# Nanobody recognition of an ADP-ribose pyrophosphatase

The target is ADP-ribose pyrophosphatase from Bacilli: MANYIREIRSKVGHMPIFLNAVAGAVVNEQGQLLLQKRTDAGNWSLPGGMMEYGETFVETLQREMKEDAGLLVEPVKALHTFDQGFTTYPNGDQAQIICRFYLVKPVGGSLAEADPKETLALQYFDFDQLPPLFNQQSRDMISFVQAYLQAH

The starting nanobody, numbered sequentially along its chain: QVQLAESGGGLVQAGGSLRLSCAASGRDFDKFSMGWFRQAPGKERDFVAGINPSGDESYYADSVKGRFTITRDNYKNTLYLQMDSLKPEDTAVYYCKGVVYGPFSWVGFAVWGQGTLVTVSS

In silico complex, binder last:
Amino acid sequence: MANYIREIRSKVGHMPIFLNAVAGAVVNEQGQLLLQKRTDAGNWSLPGGMMEYGETFVETLQREMKEDAGLLVEPVKALHTFDQGFTTYPNGDQAQIICRFYLVKPVGGSLAEADPKETLALQYFDFDQLPPLFNQQSRDMISFVQAYLQAH
Amino acid sequence: QVQLAESGGGLVQAGGSLRLSCAASGRDFDKFSMGWFRQAPGKERDFVAGINPSGDESYYADSVKGRFTITRDNYKNTLYLQMDSLKPEDTAVYYCKGVVYGPFSWVGFAVWGQGTLVTVSS
């Protein structure tokens, strides 16, 4: 299946569909957050991506962290599941995007191994000196990381 | 529905300049994040430059930073790429892309142009 979204749209047209995504937060020993500058948008955001049919959330997490950040990871904590990601695209396509958001720890790989087709740049940032972020959803996700770190 | 058409490609000597244009037809051009990508022979399509809907934030691949400038004119529904100090390694087909994203950057509605060839001779 080359692209799930393209295939399902060919069968259902513009009707609302659910899409599932996973994202991972990496915090280094200095307390800095890993962000990704994506090749398709150029903005800074958290690494993540869409679940493929047949995957678990953790399988998606591990695949996307390897592709986007070059890292082999283990989940530390499921920080939140965002379920209010409604959108209507310019062509009339409607989606509700559900995103399971993890704190992760690296257990292998390196940032140099990130797929250049996915990633323009990777950098750790101090939480009080973040670059311009993609949107408010990205800021909300980062707030869950900060809340977790402050409580633990 | 939005359609994109690139123009302004051609043959240029190293050190020269070109300005690419991408004309958008349809509504809501000012809602699109826009970008330029390029594909050299035998290589995969690479990001060149991007610009947010309002045009006040722009992004560049390291290989073109300082030489290329992306701009947009939301009145004329046109995206531009000013390419200065061109090098032979800039030779590629250049593509215009527009995207409207949902709440997450991993999925959006994308449209592509047909591409315009830029050849930089030494």

All structures and binding effects described here are computed rather than measured.

## Trial 1: K97Y and F104V

Both replacements lie in the binder's CDR3, where K97 grazes target D40 and F104 rests against target I97, C99 and Q137. The predicted affinity falls far below that of the parent, here the starting design, which is retained. No reliable pose emerges. Valine may underfill the space left by the ring, but K97Y could also be responsible.

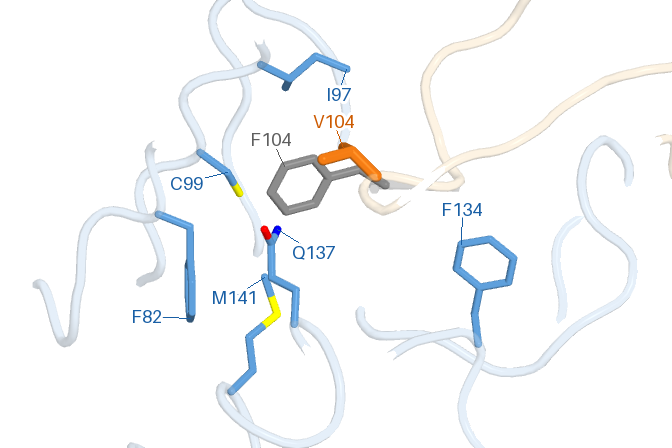
F104V near target I97, C99 and Q137, with the old side chain gray, the new one orange and target residues blue. These views use one predicted model apiece and draw its polar contacts as dashes; the description keeps to bonds found in a majority of the models.

## Trial 2: F32G

Binder F32, in CDR1, lies against target P90. With F32G, the modelled association deteriorates sharply, and the parent stands. The binder cannot be placed with confidence. Aromatic rings stack well on proline, so glycine probably forfeits useful packing and may also loosen the loop.

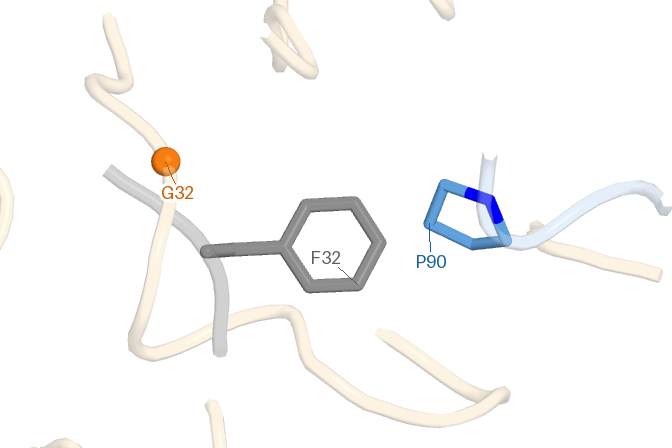
F32G beside target P90.

## Trial 3: F32L, P103V and S105T

Binder F32 covers target P90. In CDR3, P103 touches target G85 and I97 and hydrogen-bonds through its backbone to N135, while binder S105 bonds to target S45 and touches F134. Following these replacements, the binder is expected to bind far less tightly, so none is kept. The pose is uncertain. Branched valine and threonine might distort CDR3, although no single cause is isolated.

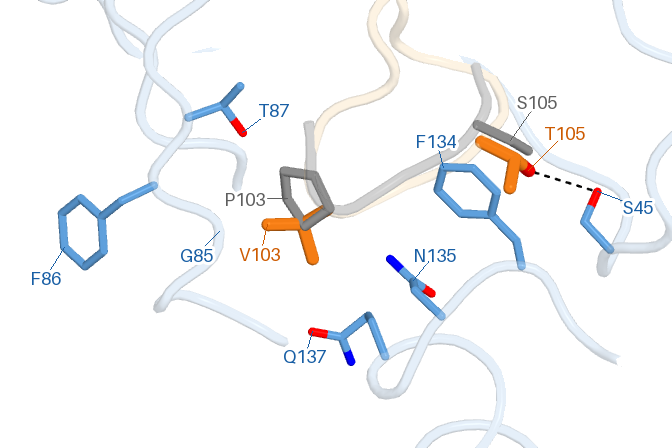
P103V and S105T near target S45, G85, F134 and N135.

## Trial 4: Y59E, S105E and F109V

Binder Y59, in CDR2, touches target K37 and G42 and hydrogen-bonds to N43. In CDR3, S105 meets target S45 and F134, and F109 covers target Y89, P90 and N91. The binding prediction is a large loss, leaving the parent in place. No dependable pose results. Removing aromatic surface and forcing charges to shed water are both plausible costs.

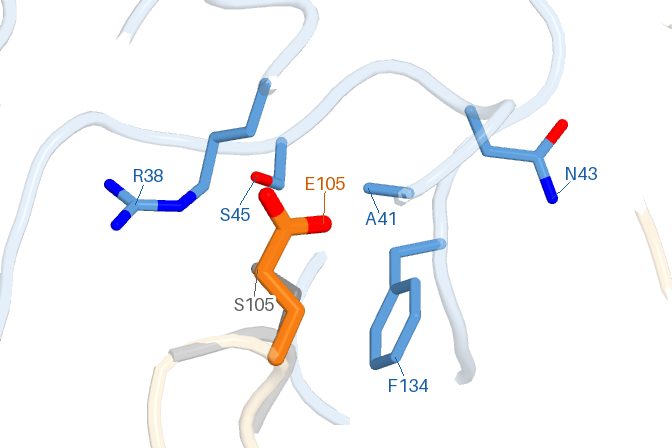
S105E near target R38, S45 and F134.

## Trial 5: P103L and W106S

Binder P103 adjoins target G85, I97 and N135. Further along CDR3, W106 nestles among target A21, A23, R38, P47, G48, G49 and C99, hydrogen-bonding to the G48 backbone. The computed affinity trails the parent's by a wide margin, and the pair is discarded. The model finds no convincing arrangement. Serine would probably leave the tryptophan pocket largely empty, though P103L may contribute.

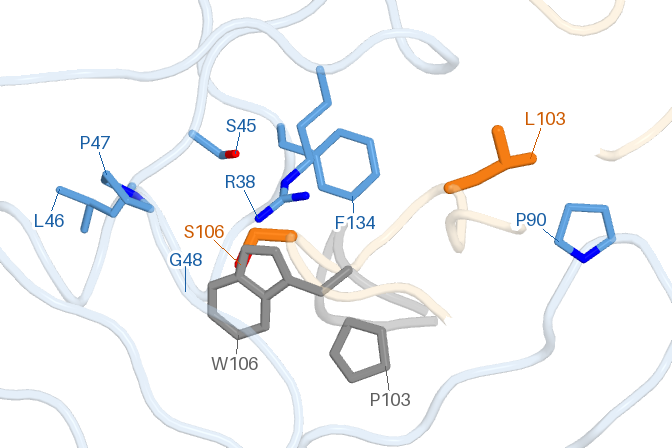
W106S and P103L with target R38, P47, G48 and F134.

## Trial 6: F32L, Y59W and V100R

Binder F32 and CDR3 residue V100 both touch target P90, while binder Y59 meets target K37, G42 and N43. With these replacements, the predicted association weakens greatly, and the parent remains. New contacts cannot be assigned reliably. Charged arginine may suit the nonpolar proline poorly, but its effect is entangled with the other changes.

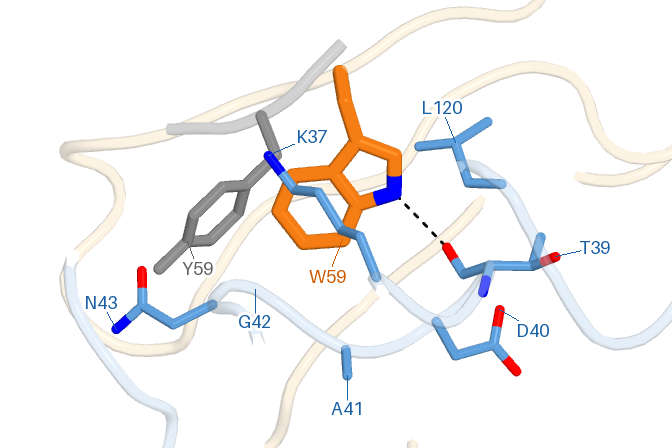
Y59W near target K37, G42, N43 and L120.

## Trial 7: D28G, Y101H and S105P

Binder D28, in CDR1, has no persistent target contact. In CDR3, Y101 hydrogen-bonds to the target D40 backbone and touches A41 and F134, while binder S105 meets target S45 and F134. Following these replacements, the binder is predicted to bind more tightly and becomes the parent.

Binder G28 stays out of contact, H101 preserves the tyrosine's interactions, and P105 exchanges the bond to target S45 for packing against R38. In CDR2, E57 gains a salt bridge to target K37, and Y59 shifts its hydrogen bond from target N43 to the G42 backbone. Proline may stiffen CDR3 in its bound shape, but the gain belongs to the combination.

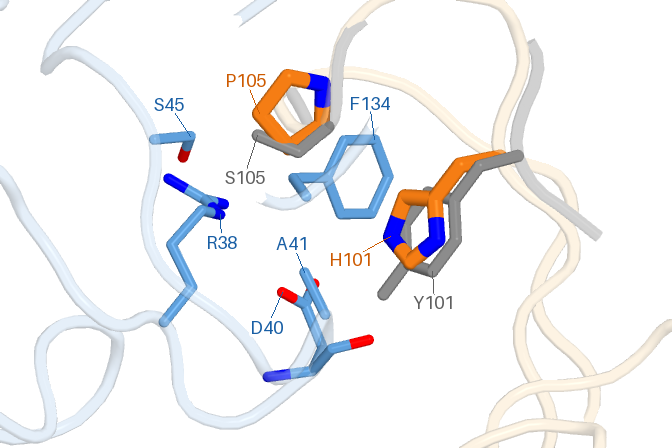
Y101H and S105P near target R38, D40, A41 and F134.

## Trial 8: W106L and F109N

Binder W106 fills its pocket, now bonding to the backbones of target L46 and G48, and binder F109 covers target Y89, P90 and N91. The computed verdict is a large loss of binding, so neither replacement survives. No trustworthy pose is found. Leucine's side chain cannot donate a hydrogen bond, and asparagine offers little nonpolar surface; either could matter.

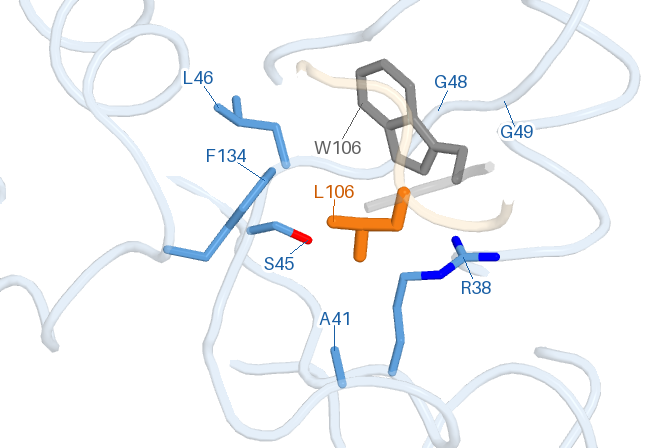
W106L near target L46, G48 and G49.

## Trial 9: P105K

Binder P105 sits against target R38 and F134. The affinity predicted for P105K lags far behind the parent's, and proline stays. Lysine still touches target F134 but meets S45 instead of R38. Lost rigidity, or a positive charge near that arginine, may explain the decline.

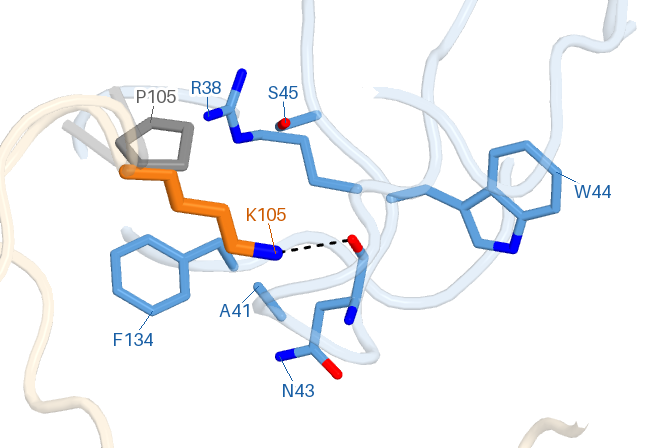
P105K near target R38, S45 and F134.

## Trial 10: Y59N and G108R

Binder Y59 bonds to the target G42 backbone and touches L120; G108, in CDR3, brushes target Y89. With this pair, the modelled association worsens greatly, and the parent is retained.

Binder N59 hydrogen-bonds to target K37. Binder R108 forms a salt bridge with target D40 but approaches the like charge of R38, and binder W106 loses its hydrogen bonds to the target backbone. Repulsion and a disturbed pocket may outweigh the new polar contacts.

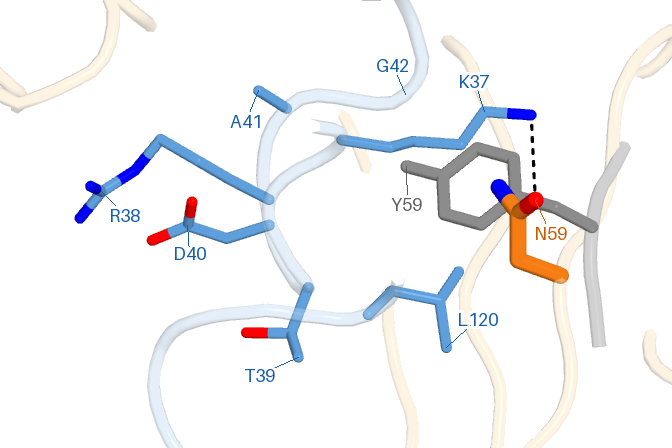
Y59N near target K37, G42 and L120.

## Trial 11: S33G, F104Y and F109G

Binder S33, in CDR1, grazes target D40 and A41. Binder F104 contacts target I97, C99, Q137 and M141, and binder F109 covers target Y89 through N91. Following these replacements, much weaker binding is expected, and all are dropped.

Binder Y104 gains a hydrogen bond to target Q137 but leaves M141. The glycines offer little or no contact, and binder W106 loses its bond to target G48. Lost packing is a likely cost, though tyrosine cannot be judged separately.

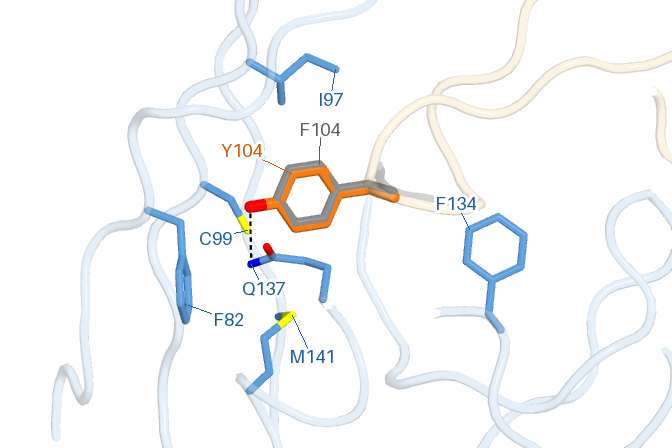
F104Y among target I97, C99, Q137 and M141.

## Trial 12: F32Y and S33N

In CDR1, F32 rests on target P90 and S33 skims target D40 and A41. The binding prediction is a gain, making this design the parent.

Binder Y32 keeps the contact with target P90, and binder N33 settles against target A41. Elsewhere, framework Q1 reaches target P90, and binder Y59 bonds to the target T39 backbone. Together the replacements seem to add contact while preserving the ring whose removal is costly in trial 2.

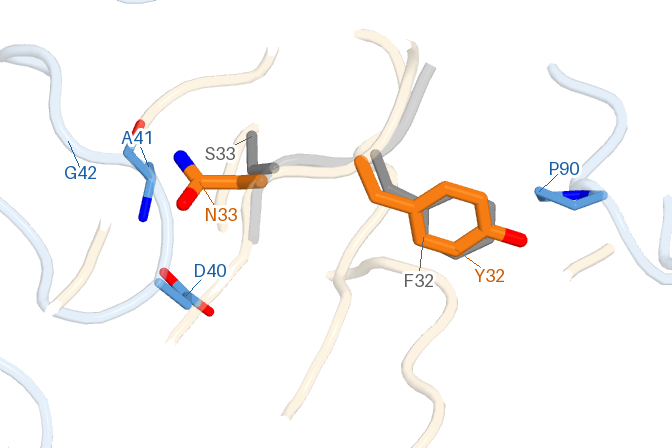
S33N and F32Y with target D40, A41, G42 and P90.

## Trial 13: G108Y

Binder G108 only brushes target Y89. The computed affinity with G108Y roughly equals the parent's, so glycine is retained. Tyrosine makes glancing contact with target R38, D40 and Y89. Binder V99 gains contact with target D40, while binder E57 loses its salt bridge. The position apparently accepts bulk without net benefit.

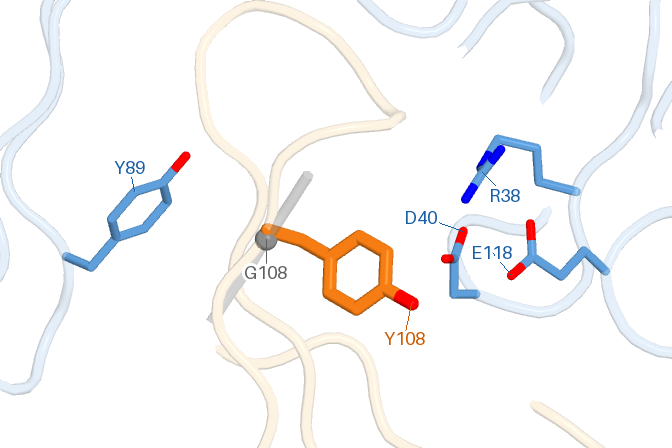
G108Y near target R38, D40 and Y89.

## Trial 14: E57D

Binder E57, in CDR2, forms a salt bridge with target K37. With E57D, the predicted association improves greatly, and the replacement is carried forward.

Aspartate keeps the bridge, rests against target N43 and hydrogen-bonds to its backbone. Binder N33 gains a bond to the target G42 backbone, although binder H101 and P103 shed some packing. Shortening the side chain probably places the same charge where it can serve both partners, with less flexibility to surrender.

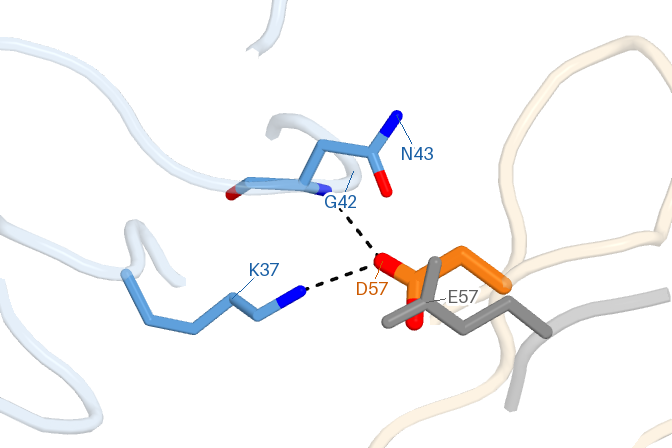
E57D beside target K37, G42 and N43.

## Trial 15: D57E, W106F and G108H

Binder D57 engages target K37 and N43, W106 bonds to target L46 and G48, and G108 brushes target Y89. Following these replacements, the binder is expected to bind less tightly, and the parent stands.

Binder E57 has no lasting contact, F106 occupies the pocket without tryptophan's hydrogen bonds, and H108 merely grazes the target. The lost polar contacts probably matter, and trial 14 suggests that restoring glutamate accounts for some of the decline.

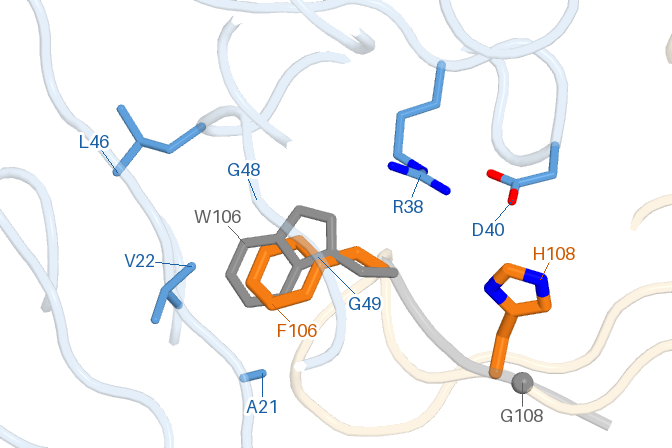
W106F and G108H near target R38, D40, L46 and G48.

## The resulting design

The best design comes from trial 14 and carries D28G, F32Y, S33N, E57D, Y101H and S105P. It has a confidently modelled interface and is predicted to bind far better than the start.

Its sequence is: QVQLAESGGGLVQAGGSLRLSCAASGRGFDKYNMGWFRQAPGKERDFVAGINPSGDDSYYADSVKGRFTITRDNYKNTLYLQMDSLKPEDTAVYYCKGVVHGPFPWVGFAVWGQGTLVTVSS

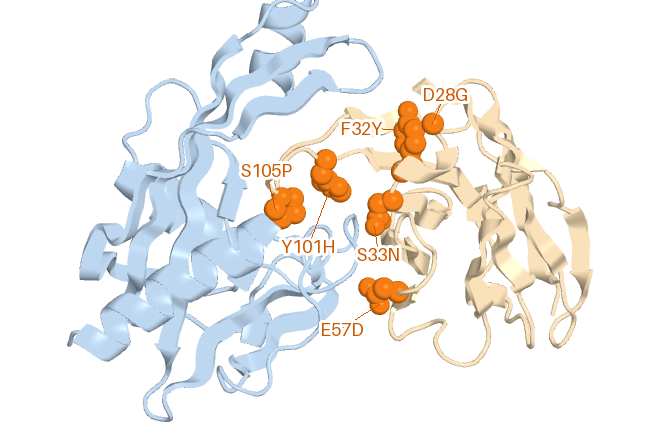
The final complex, with the target pale blue, the binder pale orange and side chains that differ from the start as orange spheres.

## What this target wants from a binder

The predictions favor an aromatic CDR3: tryptophan at 106 to fill the pocket and bond to the backbones of target L46 and G48, phenylalanine at 104 against target I97, C99 and M141, and phenylalanine at 109 over target Y89 through N91. Evidence for these, and for proline at 103, comes from combined replacements. Single replacements support a ring at binder position 32, against target P90, and proline over lysine at 105.

Along target K37 through N43, the predictions favor polar groups that reach the backbone. The clearest case is the short carboxylate of binder D57, accompanied by N33, Y59 and H101.

Designs fare poorly in prediction when they trade interface rings for small side chains or bring positive charge near target R38, and extra bulk at binder position 108 shows no benefit. A new hydrogen bond or salt bridge is best judged alongside the contacts it displaces.